# Designing a minibinder against isochorismatase domain-containing protein 2

How does a small protein hold on to a surface that is part oil and part charge? The site on our target, isochorismatase domain-containing protein 2 from Chloroflexota, mixes leucines and a proline with acidic and basic side chains, mostly on helices. A binder has to cover the nonpolar parts without burying charges that would rather stay in water.

The target sequence: MLNTEESVLVLVDFQERLAEIVLRRELVVPNALRLIKGCQALGVPILPTLQVPEKLGPMPPELVEVLGDVKVISKAVFSALREPDFLLALRQSGRNQVLLTGIEAHVCVLQTGLDLLDAGYQVHAISDAVFSRTAENQQVALARLHDAGATVSSVEIALFELIRTSTHPQFKTISTLIK

The starting binder, 73 residues long: GRLRDLEEELYDAYRLYQEMAREIRERGARGQASPAIVEYFSMTQDEFVEYFARKRGATPEELEEARRFLREQ

Backbone model:
Amino acid sequence: MLNTEESVLVLVDFQERLAEIVLRRELVVPNALRLIKGCQALGVPILPTLQVPEKLGPMPPELVEVLGDVKVISKAVFSALREPDFLLALRQSGRNQVLLTGIEAHVCVLQTGLDLLDAGYQVHAISDAVFSRTAENQQVALARLHDAGATVSSVEIALFELIRTSTHPQFKTISTLIK
Amino acid sequence: GRLRDLEEELYDAYRLYQEMAREIRERGARGQASPAIVEYFSMTQDEFVEYFARKRGATPEELEEARRFLREQ
Repeated sequence: MLNTEESVLVLVDFQERLAEIVLRRELVVPNALRLIKGCQALGVPILPTLQVPEKLGPMPPELVEVLGDVKVISKAVFSALREPDFLLALRQSGRNQVLLTGIEAHVCVLQTGLDLLDAGYQVHAISDAVFSRTAENQQVALARLHDAGATVSSVEIALFELIRTSTHPQFKTISTLIK
Repeated sequence: GRLRDLEEELYDAYRLYQEMAREIRERGARGQASPAIVEYFSMTQDEFVEYFARKRGATPEELEEARRFLREQ
């Protein structure tokens, strides 16, 4: 079960152009915002990556605004773990529970998740915050991650696991984000 | 200055990289990590310095000094 002191949110390649390609920007952006704001309220660090941003472009402006000064890690490899700057940021976080999110579920997200599992991390694949152009590839990616040892979760499941109780000081904040 | 900041960041980063690489090799020896990921974490010191420094915009002179610095640690 997720713990705020052991968890890190990984945002793989939430880029405006990719959100458009998966034809679901109206789900991508709000679900990512819910997780980002929830993790910020709970003190869970956030590690965003961008795939070749000089070619694929920036994050959606909504995510840029809420992330503020968070360092964004550019990469050209599919697995974020094969980017040394991401590896170092992850090690420096001291966290071993990864909330895995991003685009596309069957490419960068899948390869990142499989590498994280191989490296001994606990991976929670957030099923409503990973996206592929086709539902088939998204389903296959989640199945592959689960078979490799990841927990399949959701935005709401993950946020409620982090707070554990309705008496948590941030319960109202988290509950409002989910509504 | 800028060069000293790069060298301090590099020293810390390389130590963390070596720790992760060792852990992945140990997992690989136990059959708990694929040979592919073990090989991925096999950069030499000079390869790591070059990648790390260039990504931060190091000049050729800064890169050569960073290599010397790390070898002397």

All structures and binding outcomes here are computed, and none has been measured. Each variant makes one mutation in the parent, the best binder up to that point.

## 1. Asp12Glu

The predicted outcome of Asp12Glu is no real change in binding. Asp12, on the binder's first helix, has no steady contact. The longer glutamate only grazes target Leu88 and Gln92, while binder Leu16 loses its contact with Gln92. The parent stays.

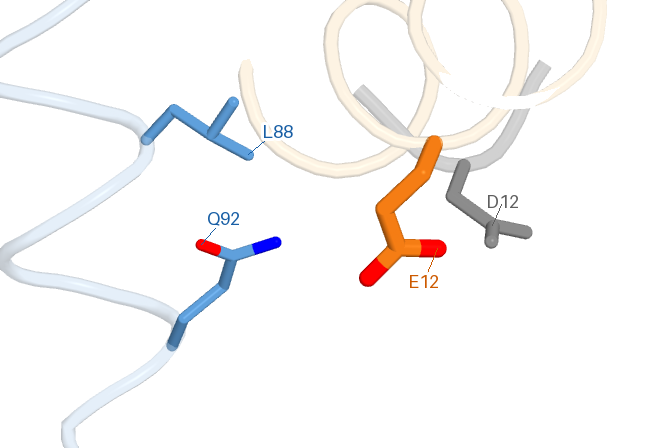
Asp12Glu near target Leu88 and Gln92, with the old side chain in gray, the new one in orange and target residues in blue. In every panel, a dashed line is a polar contact in that particular model; only those that persist from model to model count as bonds in the text.

## 2. Phe52Tyr

Adding Phe52Tyr should make binding weaker. Phe52, on the third helix, just brushes target Leu88. The added hydroxyl may be awkward to accommodate, but the variant cannot be placed on the target with confidence, so the cause is uncertain. Phe52 is kept.

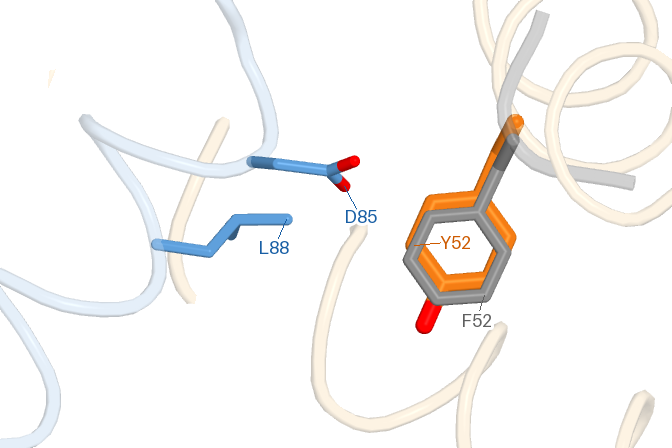
Phe52Tyr with target Asp85 and Leu88.

## 3. Leu16Val

With Leu16Val, the binder is predicted to grip the target far better. Leucine at this first-helix position packs against target Gln92, whereas valine meets Leu87, Leu88 and Arg91. Binder Met20 also trades target Tyr121 for Ala119, and binder Phe48 gains contact with target Pro84.

A shorter side chain touching more of the target suggests that the helix now settles better against the nonpolar patch. This variant becomes the parent.

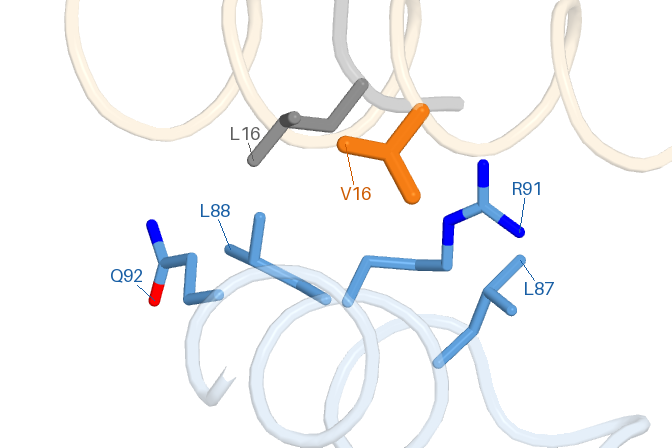
Leu16Val with target Leu87, Leu88, Arg91 and Gln92.

## 4. Ile24Thr

The Ile24Thr form is expected to grip much less tightly. Ile24, further along the first helix, rests on target Ala119, a contact the smaller, more polar threonine cannot hold. Binder Val16, Met20 and Ala33 also lose their contacts with target Leu87, Ala119 and Asp118, respectively. Isoleucine's nonpolar bulk seems to support the packing around it, and it stays.

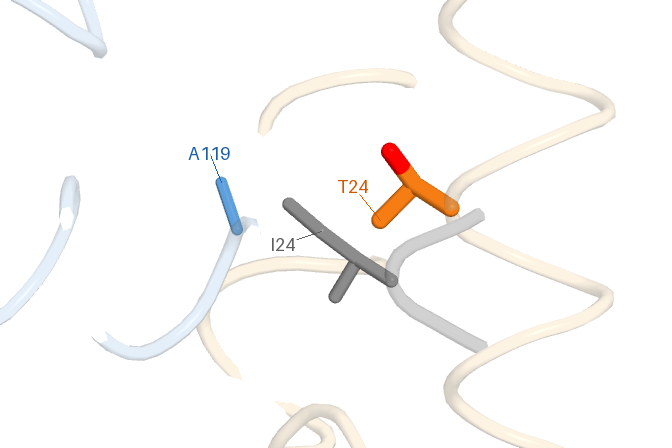
Ile24Thr with target Ala119.

## 5. Tyr40Leu

With Tyr40Leu, predicted binding weakens sharply. Tyr40, on the second helix, lies against target Arg82 and Asp115, while leucine reaches only Arg82. Binder Val16, Met20 and Ala33 lose the same contacts as in the previous variant. A broad aromatic ring probably suits the flat charged end of an arginine better than a branched aliphatic chain does. The mutation is dropped.

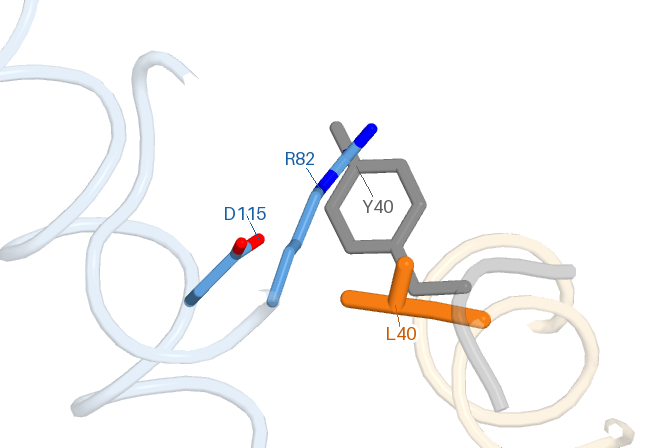
Tyr40Leu with target Arg82 and Asp115.

## 6. Met20Phe

Met20Phe leaves the design a stronger binder in the model. On the first helix, methionine touches target Leu87, Arg91 and Ala119. Phenylalanine keeps Leu87 and Ala119 but exchanges Arg91 for Leu81, giving it a wholly nonpolar set of partners. Elsewhere, binder Phe41 picks up target Arg82 and binder Tyr40 lets go of target Asp115.

The rigid, hydrophobic ring likely fills this space better than flexible methionine. Phe20 joins Val16 in the new parent.

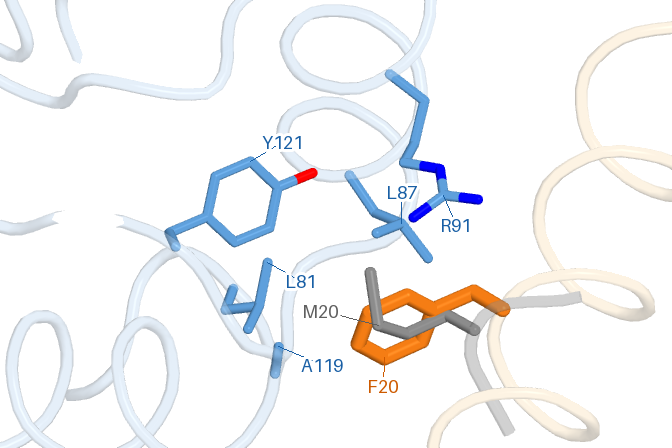
Met20Phe with target Leu81, Leu87, Arg91, Ala119 and Tyr121.

## 7. Glu19Ala

The computed outcome of Glu19Ala is essentially unchanged binding. This first-helix glutamate forms a salt bridge with target Arg91 in the starting design, but it has no steady contact in the current parent. Alanine has none either, so there is apparently little to lose. The parent is retained.

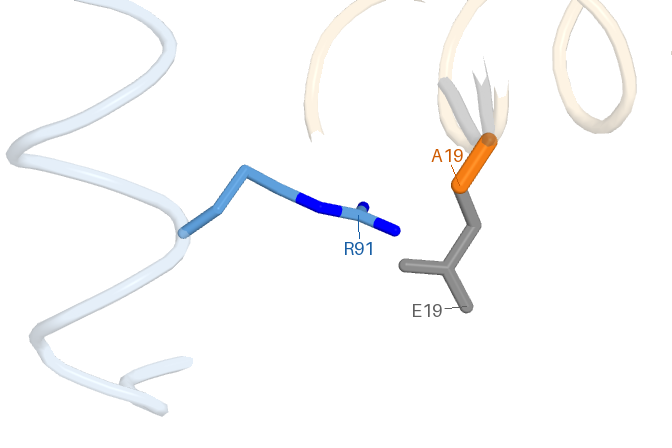
Glu19Ala near target Arg91.

## 8. Glu23Gln

Adding Glu23Gln should make binding no different. One helical turn beyond position 19, Glu23 does form a salt bridge with target Arg91. Neutral glutamine replaces it with a hydrogen bond to the same arginine, which suggests the charge is dispensable. With nothing gained, Glu23 stays.

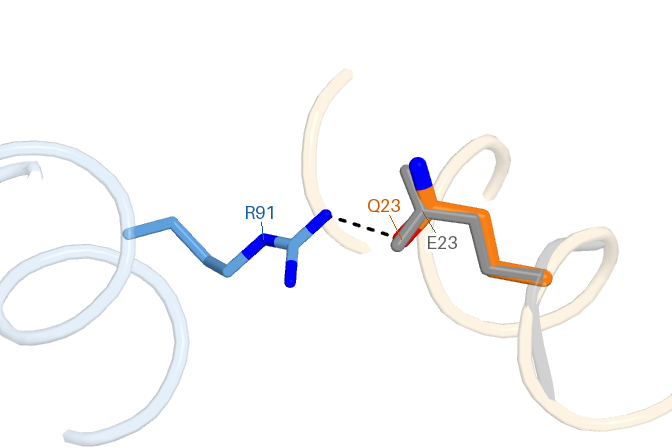
Glu23Gln with target Arg91.

## 9. Leu63Lys

With Leu63Lys, the modelled binder grips the target better. Neither residue at this fourth-helix position makes steady contact with the target. The one addition is elsewhere, a hydrogen bond from binder Tyr51 to the backbone of target Asp85. The effect may be indirect, and the contacts do not explain how it arises. Lys63 is carried forward with Val16 and Phe20.

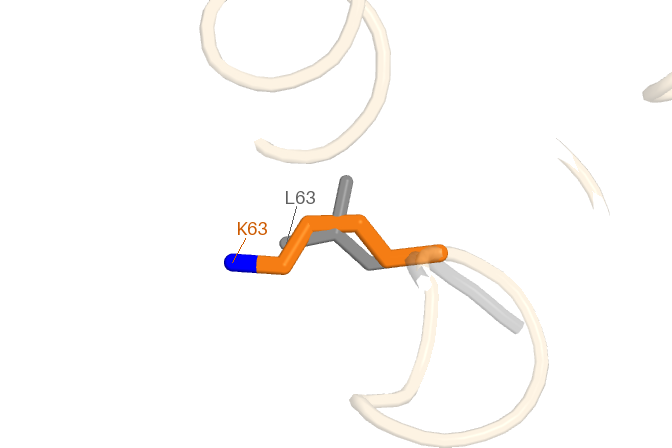
Leu63Lys, with no target residue close enough to be drawn.

## 10. Lys55Arg

The Lys55Arg form is predicted to grip about as tightly as the parent. From the third helix, both side chains form salt bridges with target Glu83 and Asp85 and a hydrogen bond to the backbone of Ser74. Binder Phe41 gains target Leu87, while binder Phe48 loses target Pro84. Either positive side chain seems to satisfy this acidic spot, and lysine is kept.

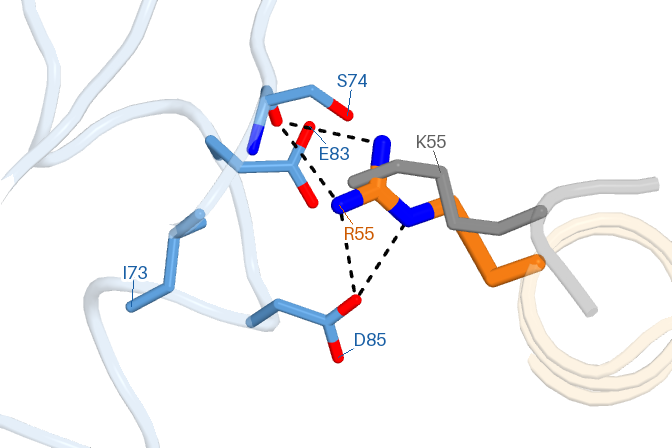
Lys55Arg with target Ile73, Ser74, Glu83 and Asp85.

## 11. Tyr40Leu

With Tyr40Leu, now in the parent carrying Phe20 and Lys63, predicted binding weakens. Both tyrosine and leucine touch target Arg82, but their surroundings differ. Binder Phe20 shifts from target Leu81 and Ala119 to Arg91 and Tyr121, binder Phe41 takes up Leu81, and binder Ala33 again loses target Asp118.

Tyr40 does not pack against target Asp115 in this parent, so that contact cannot be its whole value. Both attempts suggest that the ring helps keep its neighbors seated, and it stays.

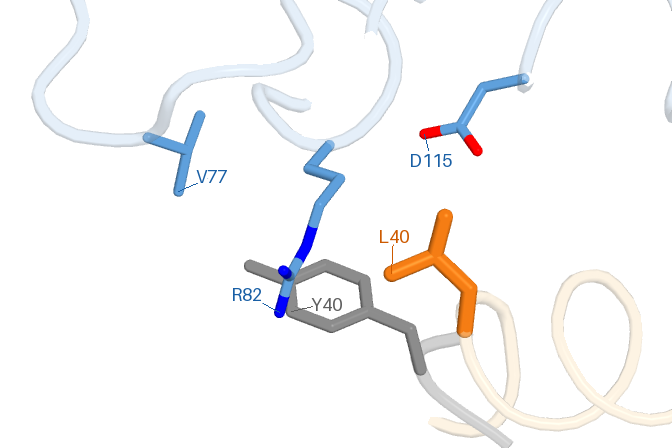
Tyr40Leu with target Val77, Arg82 and Asp115.

## 12. Asp12Asn

Asp12Asn leaves the design an equally good binder, as far as the prediction can tell. Aspartate and asparagine both just skim target Leu88. Neither lengthening this side chain nor removing its charge has mattered, as fits a position at the rim of the interface. The parent is unchanged.

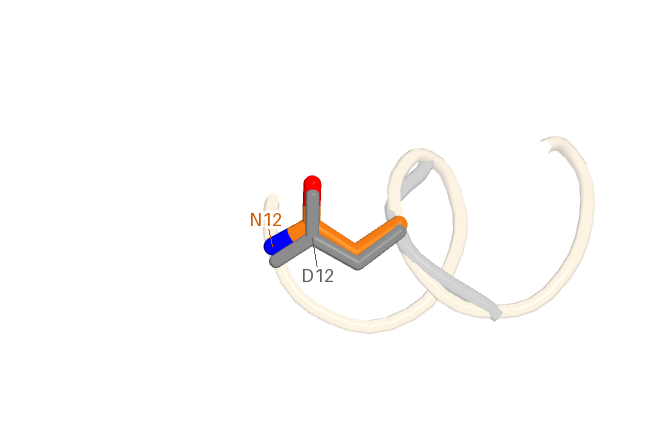
Asp12Asn, with no target residue near enough to be shown.

## 13. Phe20His

The predicted outcome of Phe20His is a large loss of binding. Histidine keeps target Leu87 but gives up Leu81 and Ala119. Binder Phe41 moves from target Arg82 to Leu81 and Leu87, binder Tyr40 regains target Asp115, and binder Phe48 loses target Pro84.

Since even methionine does well enough here, a ring alone is evidently not the requirement. Histidine is probably too small and too polar for this hydrophobic space, so Phe20 remains.

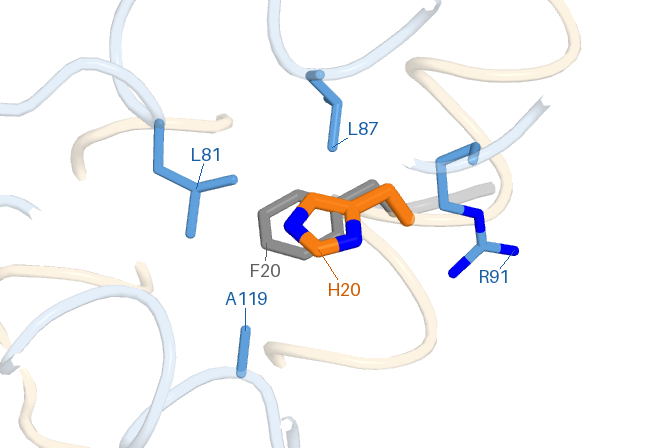
Phe20His with target Leu81, Leu87, Arg91 and Ala119.

## 14. Phe41Asn

Adding Phe41Asn should make binding much weaker. Phe41 sits in the loop after the second helix and packs against target Arg82. Asparagine loses that contact and only grazes target Leu87, although binder Phe20 picks up target Arg91. A small amide likely cannot replace the ring's broad nonpolar surface. The mutation is discarded.

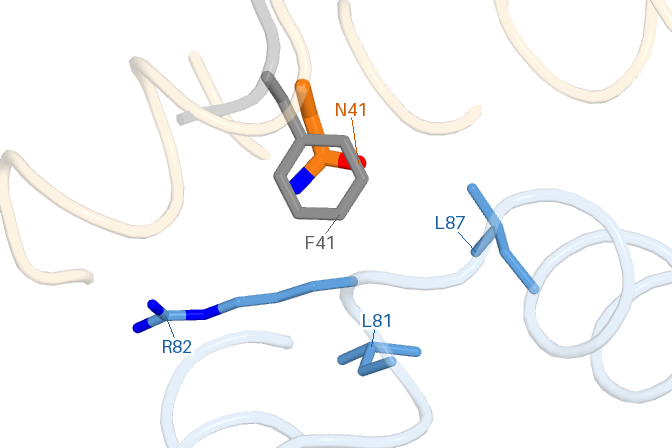
Phe41Asn with target Leu81, Arg82 and Leu87.

## 15. Tyr17His

With Tyr17His, the binder is expected to grip the target worse. Tyr17, on the first helix, lightly touches target Pro84 and Leu87, while histidine brushes only Leu87. Binder Tyr51 loses its hydrogen bond to the target Asp85 backbone.

Other changes look helpful: binder Tyr40, Phe41 and Lys55 gain contacts, and binder Arg56 moves away from the like charge of target Lys71. The contacts thus give no clear explanation, though the larger ring may help support the interface. Tyr17 is kept.

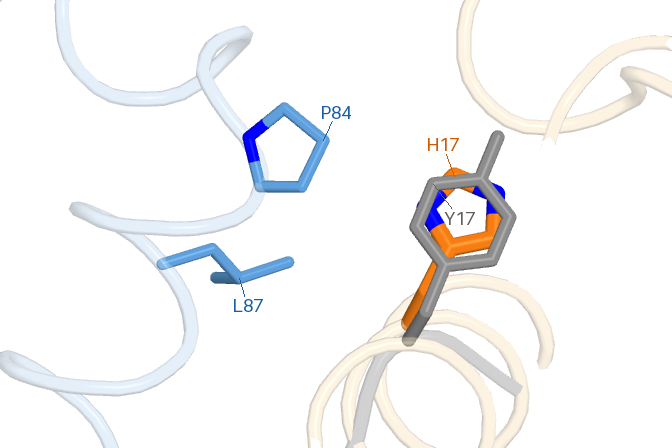
Tyr17His with target Pro84 and Leu87.

## 16. Glu23Tyr

The Glu23Tyr form should grip about as tightly as the parent. Tyrosine abandons the salt bridge with target Arg91, instead packing on Ala119 and hydrogen bonding to its backbone. Binder Phe20 gains contact with Arg91. Position 23 appears to accept quite different ways of meeting the target, and the parent stands.

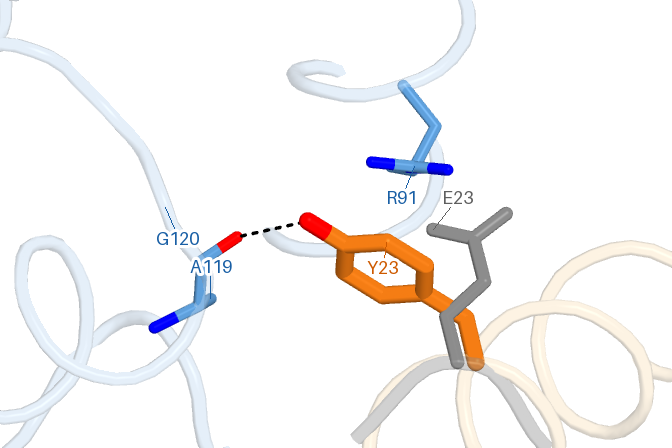
Glu23Tyr with target Arg91, Ala119 and Gly120.

## What this target wants from a binder

The best design combines Leu16Val, Met20Phe and Leu63Lys. It is predicted to bind far better than the starting binder, with a confidently modelled interface.

Its sequence: GRLRDLEEELYDAYRVYQEFAREIRERGARGQASPAIVEYFSMTQDEFVEYFARKRGATPEEKEEARRFLREQ

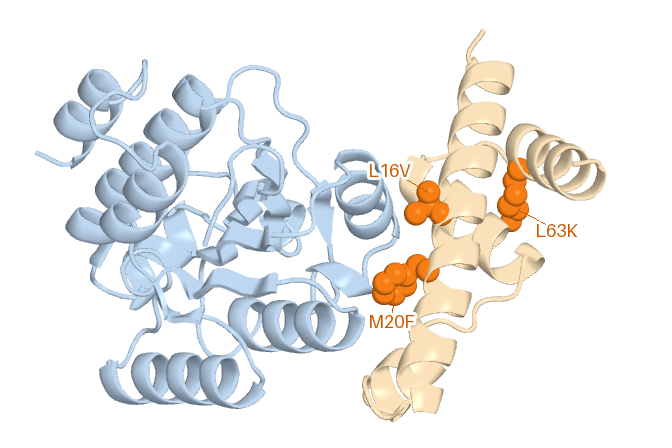
The whole final complex, with the target in pale blue, the binder in pale orange and the side chains that differ from the start as orange spheres.

The predictions favor well-fitted nonpolar side chains along the binder's first helix: compact valine at 16 against target Leu88 and Arg91, phenylalanine at 20 among target Leu81, Leu87 and Ala119, and isoleucine at 24 on Ala119. They also favor aromatic rings at binder positions 40 and 41, against target Arg82.

Polar contacts surround this packing. Lysine or arginine at binder position 55 pairs with target Glu83 and Asp85, assisted by binder Tyr51 and Arg56, while binder Arg27 and Ser34 hydrogen bond to target Asp118. Of these, only position 55 is varied, so the importance of the others is untested. Binder positions 12, 19 and 23 tolerate the substitutions tried, and lysine is preferred at 63 for reasons that remain unclear.

The predictions argue against smaller, more polar residues at binder positions 17, 20, 24 and 41, against leucine at 40 and, less certainly, against tyrosine at 52.